A nanobody against a Chitinophagaceae response regulator, one replacement at a time

We begin with a nanobody of 120 residues, modelled against a response regulator from Chitinophagaceae, or possibly one domain of that protein. It lies along a target helix and reaches over to a neighbouring loop.

The target sequence: MNKILVVDDDLDILSLVKIMLTMNQFNVEAISRWEEIDTCMHHFKPDLVLLDVSLGDADGRDICKQMRRAEETADVPVILFSANAEMGKFINDCRAQAFIPKPFELSHLINTIKTYLN

The starting nanobody: QVQLVETGGGLVQAGGSLRLSCAASGNIFSLEYMGWFRQAPGKQRELVAAINEEDGTIYADSVKGRFTISRDNTKGSVYLQMNSLKPEDTAVYYCAAILEGPSGATKMYWGRGTQVTVSS

Folding the sequences together gives this model.
């Protein structure tokens, strides 16, 4: 069962994605605070991260860049999501694998995640 | 556009049972998932159980074998049968529904919550 970490400070999005991914046979950890990412990467060791761009005073694109520089997380696939569709232009700069605009459809989210899992 | 109303909460002794009900009103034809979350004081809201249109179910590990979720799609209602209750189950229980919005995007709705208190 693939492990998905979801990071978003919107609790409704976290709850929605938790149901949708769990119902589709993923093991899901959902956190609302970017400060918890490093601890969760260590303990949960996700196979993929779904990462909101706007995380209060942090930016998911910068977090993705930091993940690429750390040996333990450099190869973990990252999908960015954001209500700002212009953010999709920047996924190559931070070496994210894909971008999902909010609001999103269930099938699109699931299919995108499956594309980047082995 | 969708309103959710929970009933059935209350005070119960450990080992007892309660049945929560949630009625949806409004645009109920697009309800893809319904479920229950709970939030104890000082804790994050956590998923308890959810059910889809085909009666596929998921449960938190802490409630498996004790709680049963069921659904009446014709009424837009979801139920949570809670057996063998423990003090650790004490929380506000929230009904949730996920449905397709006007643009096809998925949207989540919440009820106001119902208190469940399990005394030792």
């Amino acid at each position: 069962m693939n492990k998905i970490l979801v990071v978003d400070d919107d609790l409704d999005i976290l709850s929605l994605v938790k149901i949708m991914l769990t119902m589709n046979q993923f093991n899901v950890e959902a956190i609302s605070r970017w400060e918890e990412i490093d601890t969760c990467m260590h303990h949960f060791k996700p196979d993929l991260v779904l990462l909101d761009v706007s995380l209060g005073d942090a930016d998911g694109r910068d977090i993705c860049k930091q993940m690429r520089r750390a040996e333990e997380t450099a190869d973990v696939p990252v999908i960015l999501f954001s209500a700002n569709a212009e953010m999709g232009k920047f996924i190559n700069d931070c070496r994210a694998q894909a971008f999902i605009p909010k609001p999103f459809e269930l099938s699109h989210l699931i299919n995108t995640i499956k594309t980047y899992l082995n | 556009q969708v309103q959710l109303v929970e009933t059935g909460g209350g005070l119960v002794q450990a080992g007892g049972s309660l049945r929560l009900s949630c009625a949806a009103s409004g645009n109920i034809f697009s309800l893809e998932y319904m479920g229950w979350f709970r939030q104890a004081p000082g804790k994050q809201r956590e998923l308890v159980a959810a059910i889809n249109e085909e009666d596929g179910t998921i449960y938190a590990d802490s409630v498996k074998g004790r709680f049963t979720i069921s659904r009446d799609n014709t009424k837009g209602s979801v139920y949570l049968q809670m057996n063998s209750l423990k003090p650790e189950d004490t929380a506000v229980y929230y009904c949730a529904a996920i449905l397709e919005g006007p643009s096809g995007a998925t949207k989540m709705y919440w009820g106001r919550g119902t208190q469940v208190t399990v005394s030792s």

Residues are numbered sequentially along each chain, without an antibody numbering scheme. The target helix displays D12, S15, L16, K18, I19, T22 and M23. Against it the nanobody sets framework residues F37, L47 and W110, along with Y33 from CDR1, A50 and I58 from CDR2, and I98, T106 and M108 from CDR3. CDR3 also meets the target loop at P103 and F104.

Every structure and every effect on binding here comes from a prediction model, so take them as plausible guesses that no experiment has measured. Each trial makes a replacement in the best design so far, which we call the parent, and is judged against it.

The first trial is A50->T, in CDR2, where the alanine rests against the target's I19. The modelled interface deteriorates sharply. The model no longer places the nanobody with any confidence, so there are no new contacts to read. A likely explanation is that threonine brings both a branch and a hydroxyl into a tight, greasy spot.

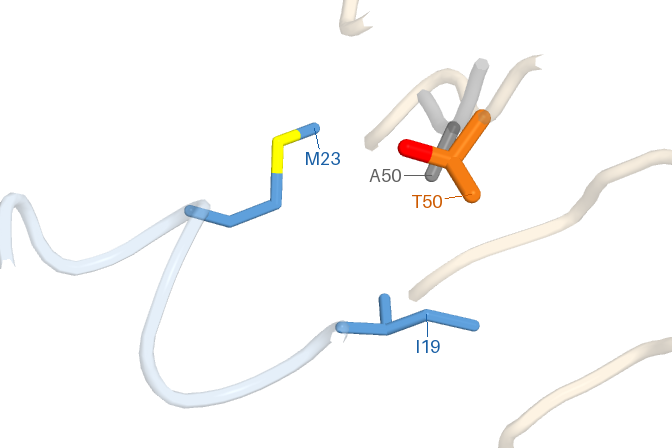
A50->T near the target's I19 and M23, with the old side chain in gray, the new one in orange and target residues in blue. These views use one predicted model apiece and draw its polar contacts as dashes; the text counts only contacts that most of the models share.

Staying with that alanine and its contact with the target's I19, we try A50->V. This is expected to hurt. Valine touches I19 and M23, and the nanobody's N52 picks up M23, but the nanobody's Y33 and L47 both lose I19. Valine has much the shape of threonine without the hydroxyl, so together these trials suggest that a branched side chain crowds its neighbours here, and that polarity adds to the cost.

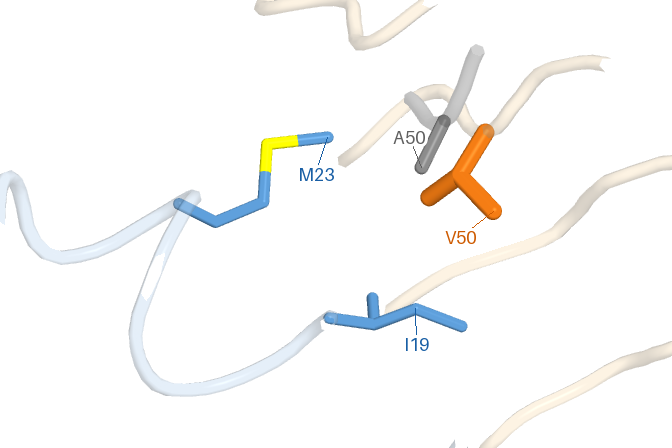
A50->V, shown with the target's I19 and M23.

Further along CDR2, the isoleucine at 58 lies against the target's T22 and M23. With I58->V, the modelled interface is essentially unchanged. Valine keeps both contacts, and the nanobody's N52 again meets M23. Isoleucine's extra carbon seems to contribute little, and the starting design remains the parent.

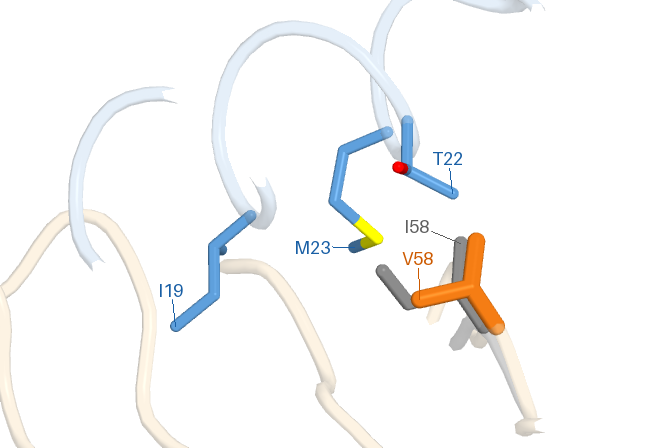
I58->V, shown with the target's I19, T22 and M23.

Over in CDR3, A105->M replaces an alanine that sits on the target's P103. It is expected neither to help nor to hurt. Methionine still touches P103, and the nanobody's N52 gains M23, while the backbone hydrogen bond between the nanobody's T106 and the target's F104 disappears. The longer side chain finds no new partner, which may be why it earns nothing.

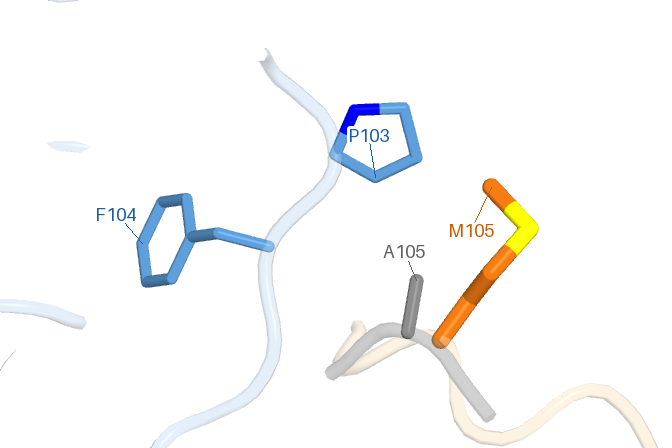
A105->M, shown with the target's P103 and F104.

Next comes Y33->W in CDR1. The tyrosine lies among the target's I19, M23 and L106. The result is expected to be a much weaker binder, and the prediction settles on no reliable arrangement of the two proteins. We can only infer the cause, but tryptophan's double ring may be too broad for the space that tyrosine occupies.

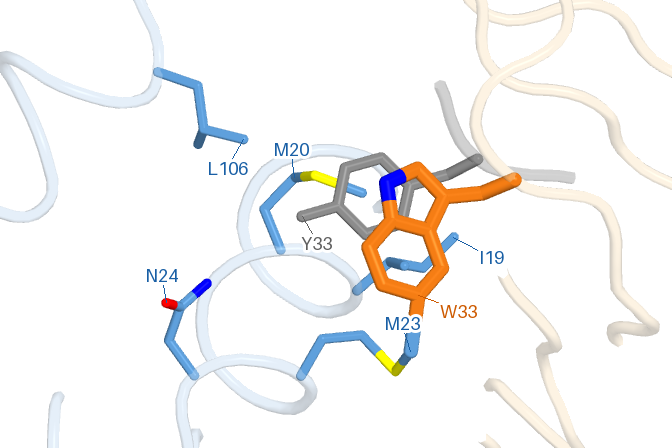
Y33->W, shown with the target's I19, M20, M23, N24 and L106.

We return to the isoleucine that touches the target's T22 and M23, this time with I58->K. The modelled interface improves. Lysine keeps both contacts and adds a hydrogen bond to the target's Q25, in the loop just past the helix. Elsewhere, the nanobody's Y33 gains contact with M20 and a hydrogen bond to N24, and its A50 reaches M23. Lysine's carbon stem can probably do the packing that isoleucine or valine did, while its amino tip reaches a polar partner that neither could use. K58 is carried forward in the new parent.

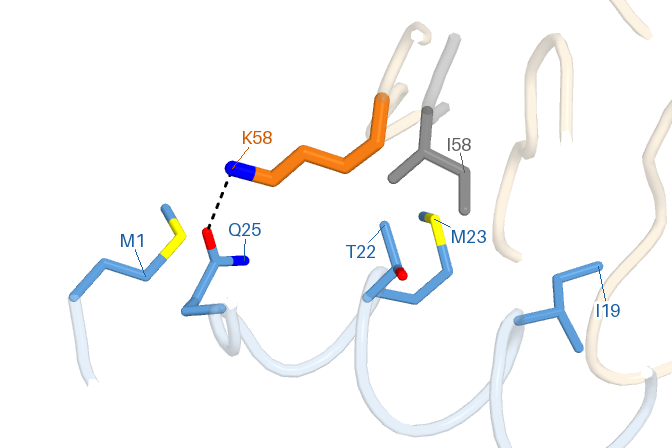
I58->K, shown with the target's M1, I19, T22, M23 and Q25.

In CDR3, the isoleucine at 98 nestles against the target's L16 and I19, and the trial is I98->F. We get what is expected to be a weaker binder. Phenylalanine touches the same residues, and the nanobody's E100 gains a hydrogen bond to the backbone of the target's L106, but the nanobody's Y33 loses M20. Perhaps the rigid ring disturbs the packing next door, at a price the new hydrogen bond does not repay.

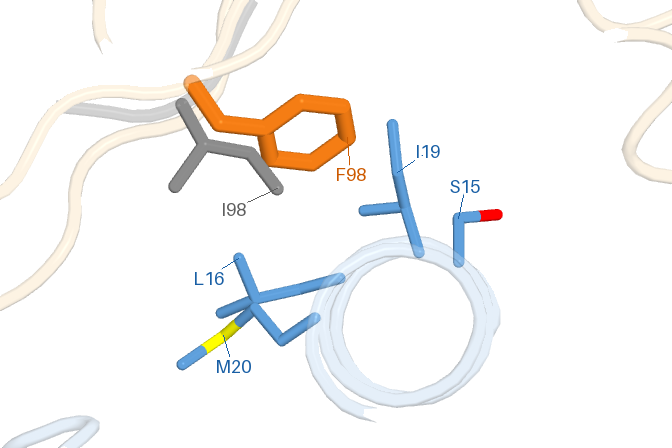
I98->F, shown with the target's S15, L16, I19 and M20.

Another CDR3 residue, M108, covers the target's S15 and L16. The replacement M108->I is expected to help. Isoleucine retains those contacts and also lies against the target's D12. It is as hydrophobic as methionine but more compact and less flexible, and plausibly fits this end of the helix more snugly. The parent now carries K58 and I108.

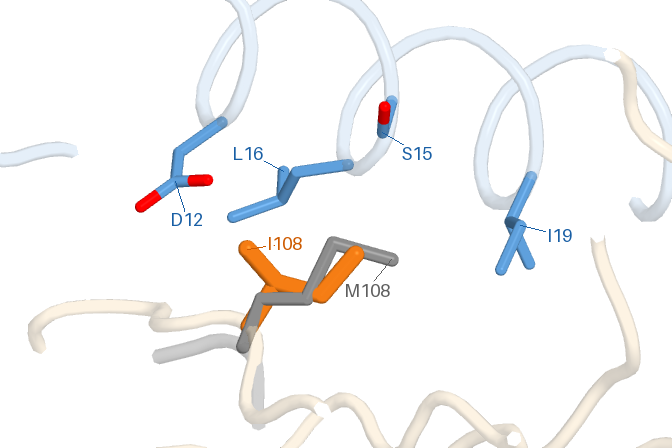
M108->I, shown with the target's D12, S15, L16 and I19.

Now take G104->A, at a CDR3 glycine that only grazes the target's F104 and E105. The modelled interface holds about level. Alanine makes no consistent contact with the target, so its added methyl group apparently has nothing to work with.

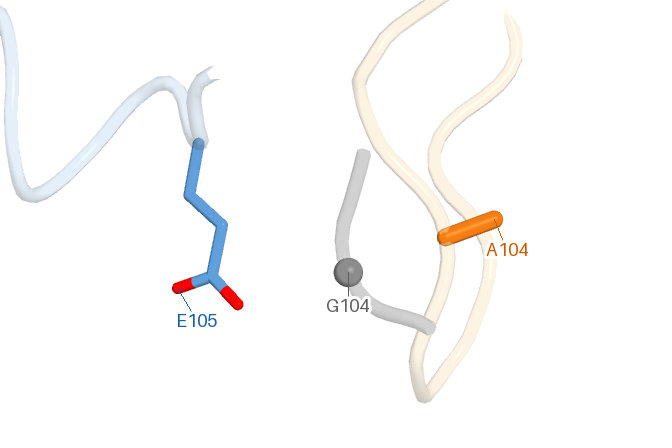
G104->A, shown with the target's E105.

Back in CDR2, N52 touches the target's M23 in the current parent, and we try N52->F. The modelled interface deteriorates badly. Phenylalanine still contacts M23, but the hydrogen bond from the nanobody's Y33 to the target's N24 is gone. An aromatic ring often pairs well with methionine, yet here its bulk may push the tyrosine out of place. Whether that accounts for so large a drop is uncertain.

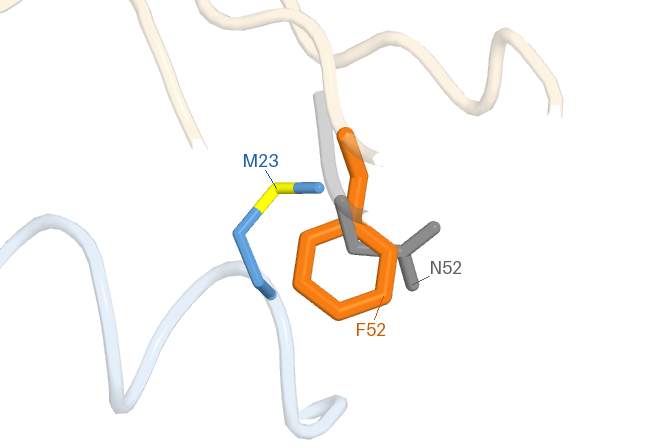
N52->F, shown with the target's M23.

The nanobody's glycine at 104, with its faint contact to the target's F104 and E105, next undergoes G104->W. Predicted binding stays about where it was. Tryptophan merely brushes the target's P103. The nanobody's S103 gains contact with the target's E105, while its A105 loses the target's P103 and its T106 loses the backbone hydrogen bond to the target's F104. As alanine is also tolerated, this position probably lies at the rim, where the loop can shift to make room.

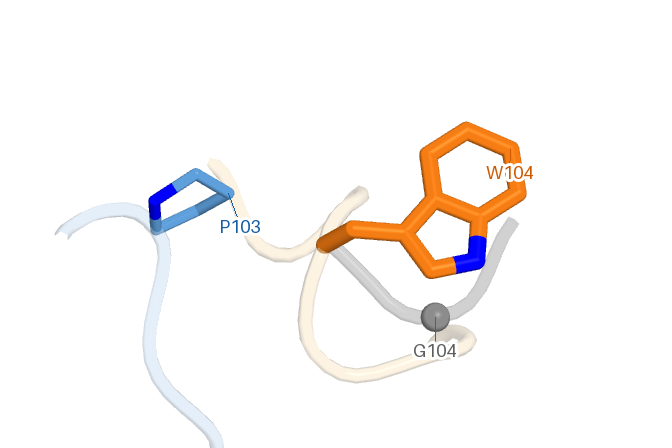
G104->W, shown with the target's P103 and with the old binder laid onto the new pose.

T57->Q changes a CDR2 threonine that hardly reaches the target's M23. No real difference in binding is expected. Glutamine's contact with M23 is just as marginal, suggesting that this side chain has little part in the interface.

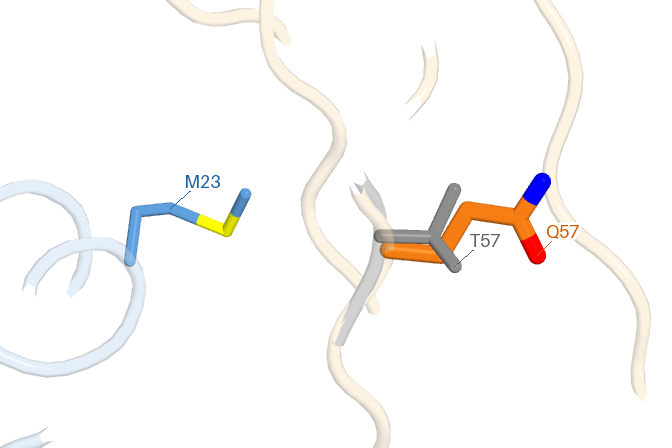
T57->Q, shown with the target's M23.

In the current parent, the nanobody's Y33 contacts the target's I19, M20, M23 and L106 and hydrogen bonds to N24. Here the trial is Y33->R, and it is expected to hurt. Arginine keeps only M20, which the nanobody's I98 now touches too. A flexible, charged side chain seems a poor substitute for a flat ring among hydrophobic residues. Taken with tryptophan, this suggests the site suits tyrosine's particular size and chemistry.

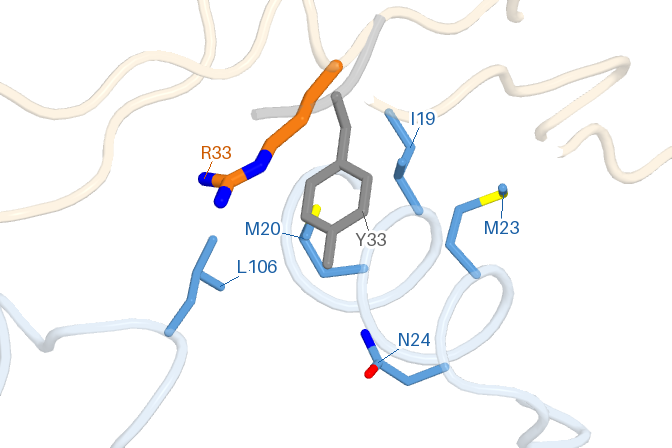
Y33->R, shown with the target's I19, M20, M23, N24 and L106.

We move to T106->V in CDR3. The threonine lies on the target's L16, shares a backbone hydrogen bond with the target's F104, and makes further hydrogen bonds to the backbone of the target's F104 and L106. The new design is expected to be a stronger binder. Valine keeps the backbone pairing and gives up the other hydrogen bonds, but now presses against the target's L16, M20 and F104. Exchanging a hydroxyl for a methyl preserves the shape, and in these hydrophobic surroundings the packing appears to be worth more than the lost bonds. V106 joins K58 and I108 in the parent.

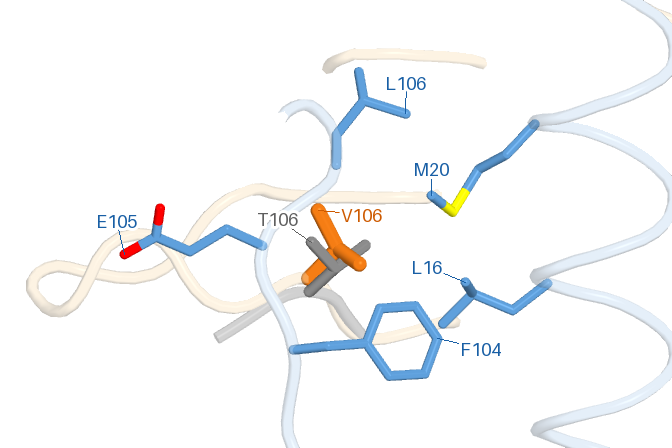
T106->V, shown with the target's L16, M20, F104, E105 and L106.

The nanobody's I108 sits against the target's D12, S15 and L16, and we try I108->E. This is expected to hurt severely. The model cannot find a binding position it trusts. Glutamate would put a negative charge beside D12 and take hydrophobic cover away from L16, and either could explain the loss.

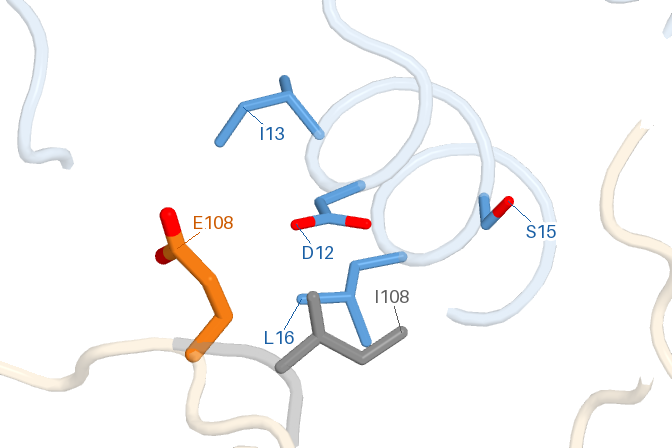
I108->E, shown with the target's D12, I13, S15 and L16.

With I51->L, we alter a CDR2 isoleucine that scarcely touches the target's M23. The modelled interface is much the same. Leucine is equally remote from M23, so this conservative swap probably changes little that the target can feel, and the parent stands.

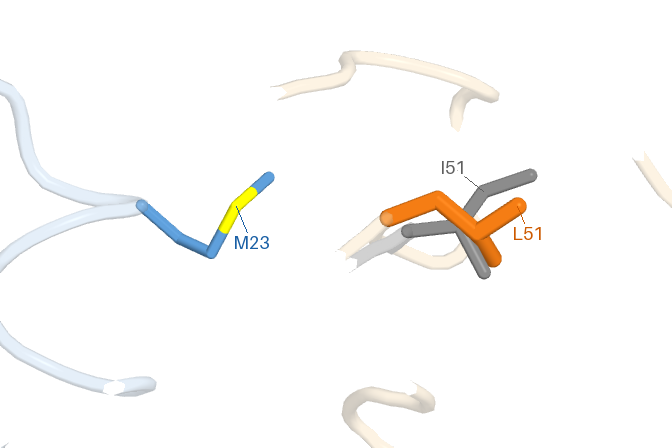
I51->L, shown with the target's M23.

The best design overall therefore carries I58->K, M108->I and T106->V. Its interface is predicted with confidence, and it is expected to be a much stronger binder than the starting nanobody.

The final sequence: QVQLVETGGGLVQAGGSLRLSCAASGNIFSLEYMGWFRQAPGKQRELVAAINEEDGTKYADSVKGRFTISRDNTKGSVYLQMNSLKPEDTAVYYCAAILEGPSGAVKIYWGRGTQVTVSS

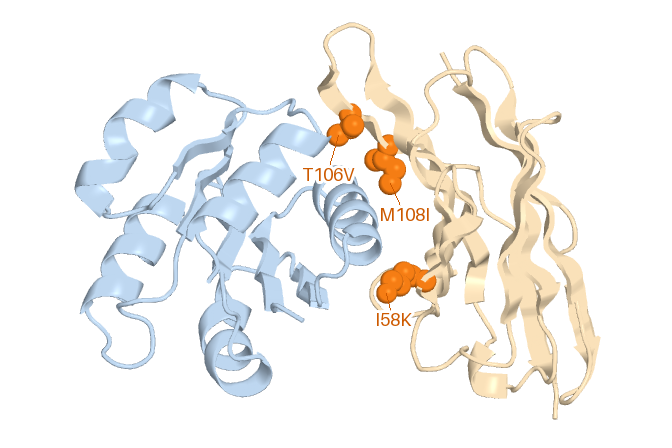
The whole final complex, with the target in pale blue, the nanobody in pale orange and the side chains that differ from the start as orange spheres.

So what does this target want? The predictions favor a close hydrophobic fit over its L16, I19, M20 and M23, with polar partners at the margins. On the nanobody, that means tyrosine at 33, covering the hydrophobic patch and bonding to the target's N24, a small alanine at 50, and compact aliphatic side chains in CDR3: isoleucine at 98, valine at 106 and isoleucine at 108. At 58 they favor lysine, which packs along the helix and reaches the target's Q25. Framework residues F37, L47 and W110 complete the surface, with W110 bonding to the target's D12, though no trial tests them.

The predictions argue against branched side chains at nanobody position 50, aromatic bulk at 52 or 98, tryptophan or arginine at 33, and negative charge at 108. Its positions 51, 57, 104 and 105 tolerate the replacements tried but gain nothing from them. Throughout, the modelled interface rewards side chains that fit the available space and leave their neighbours' contacts intact.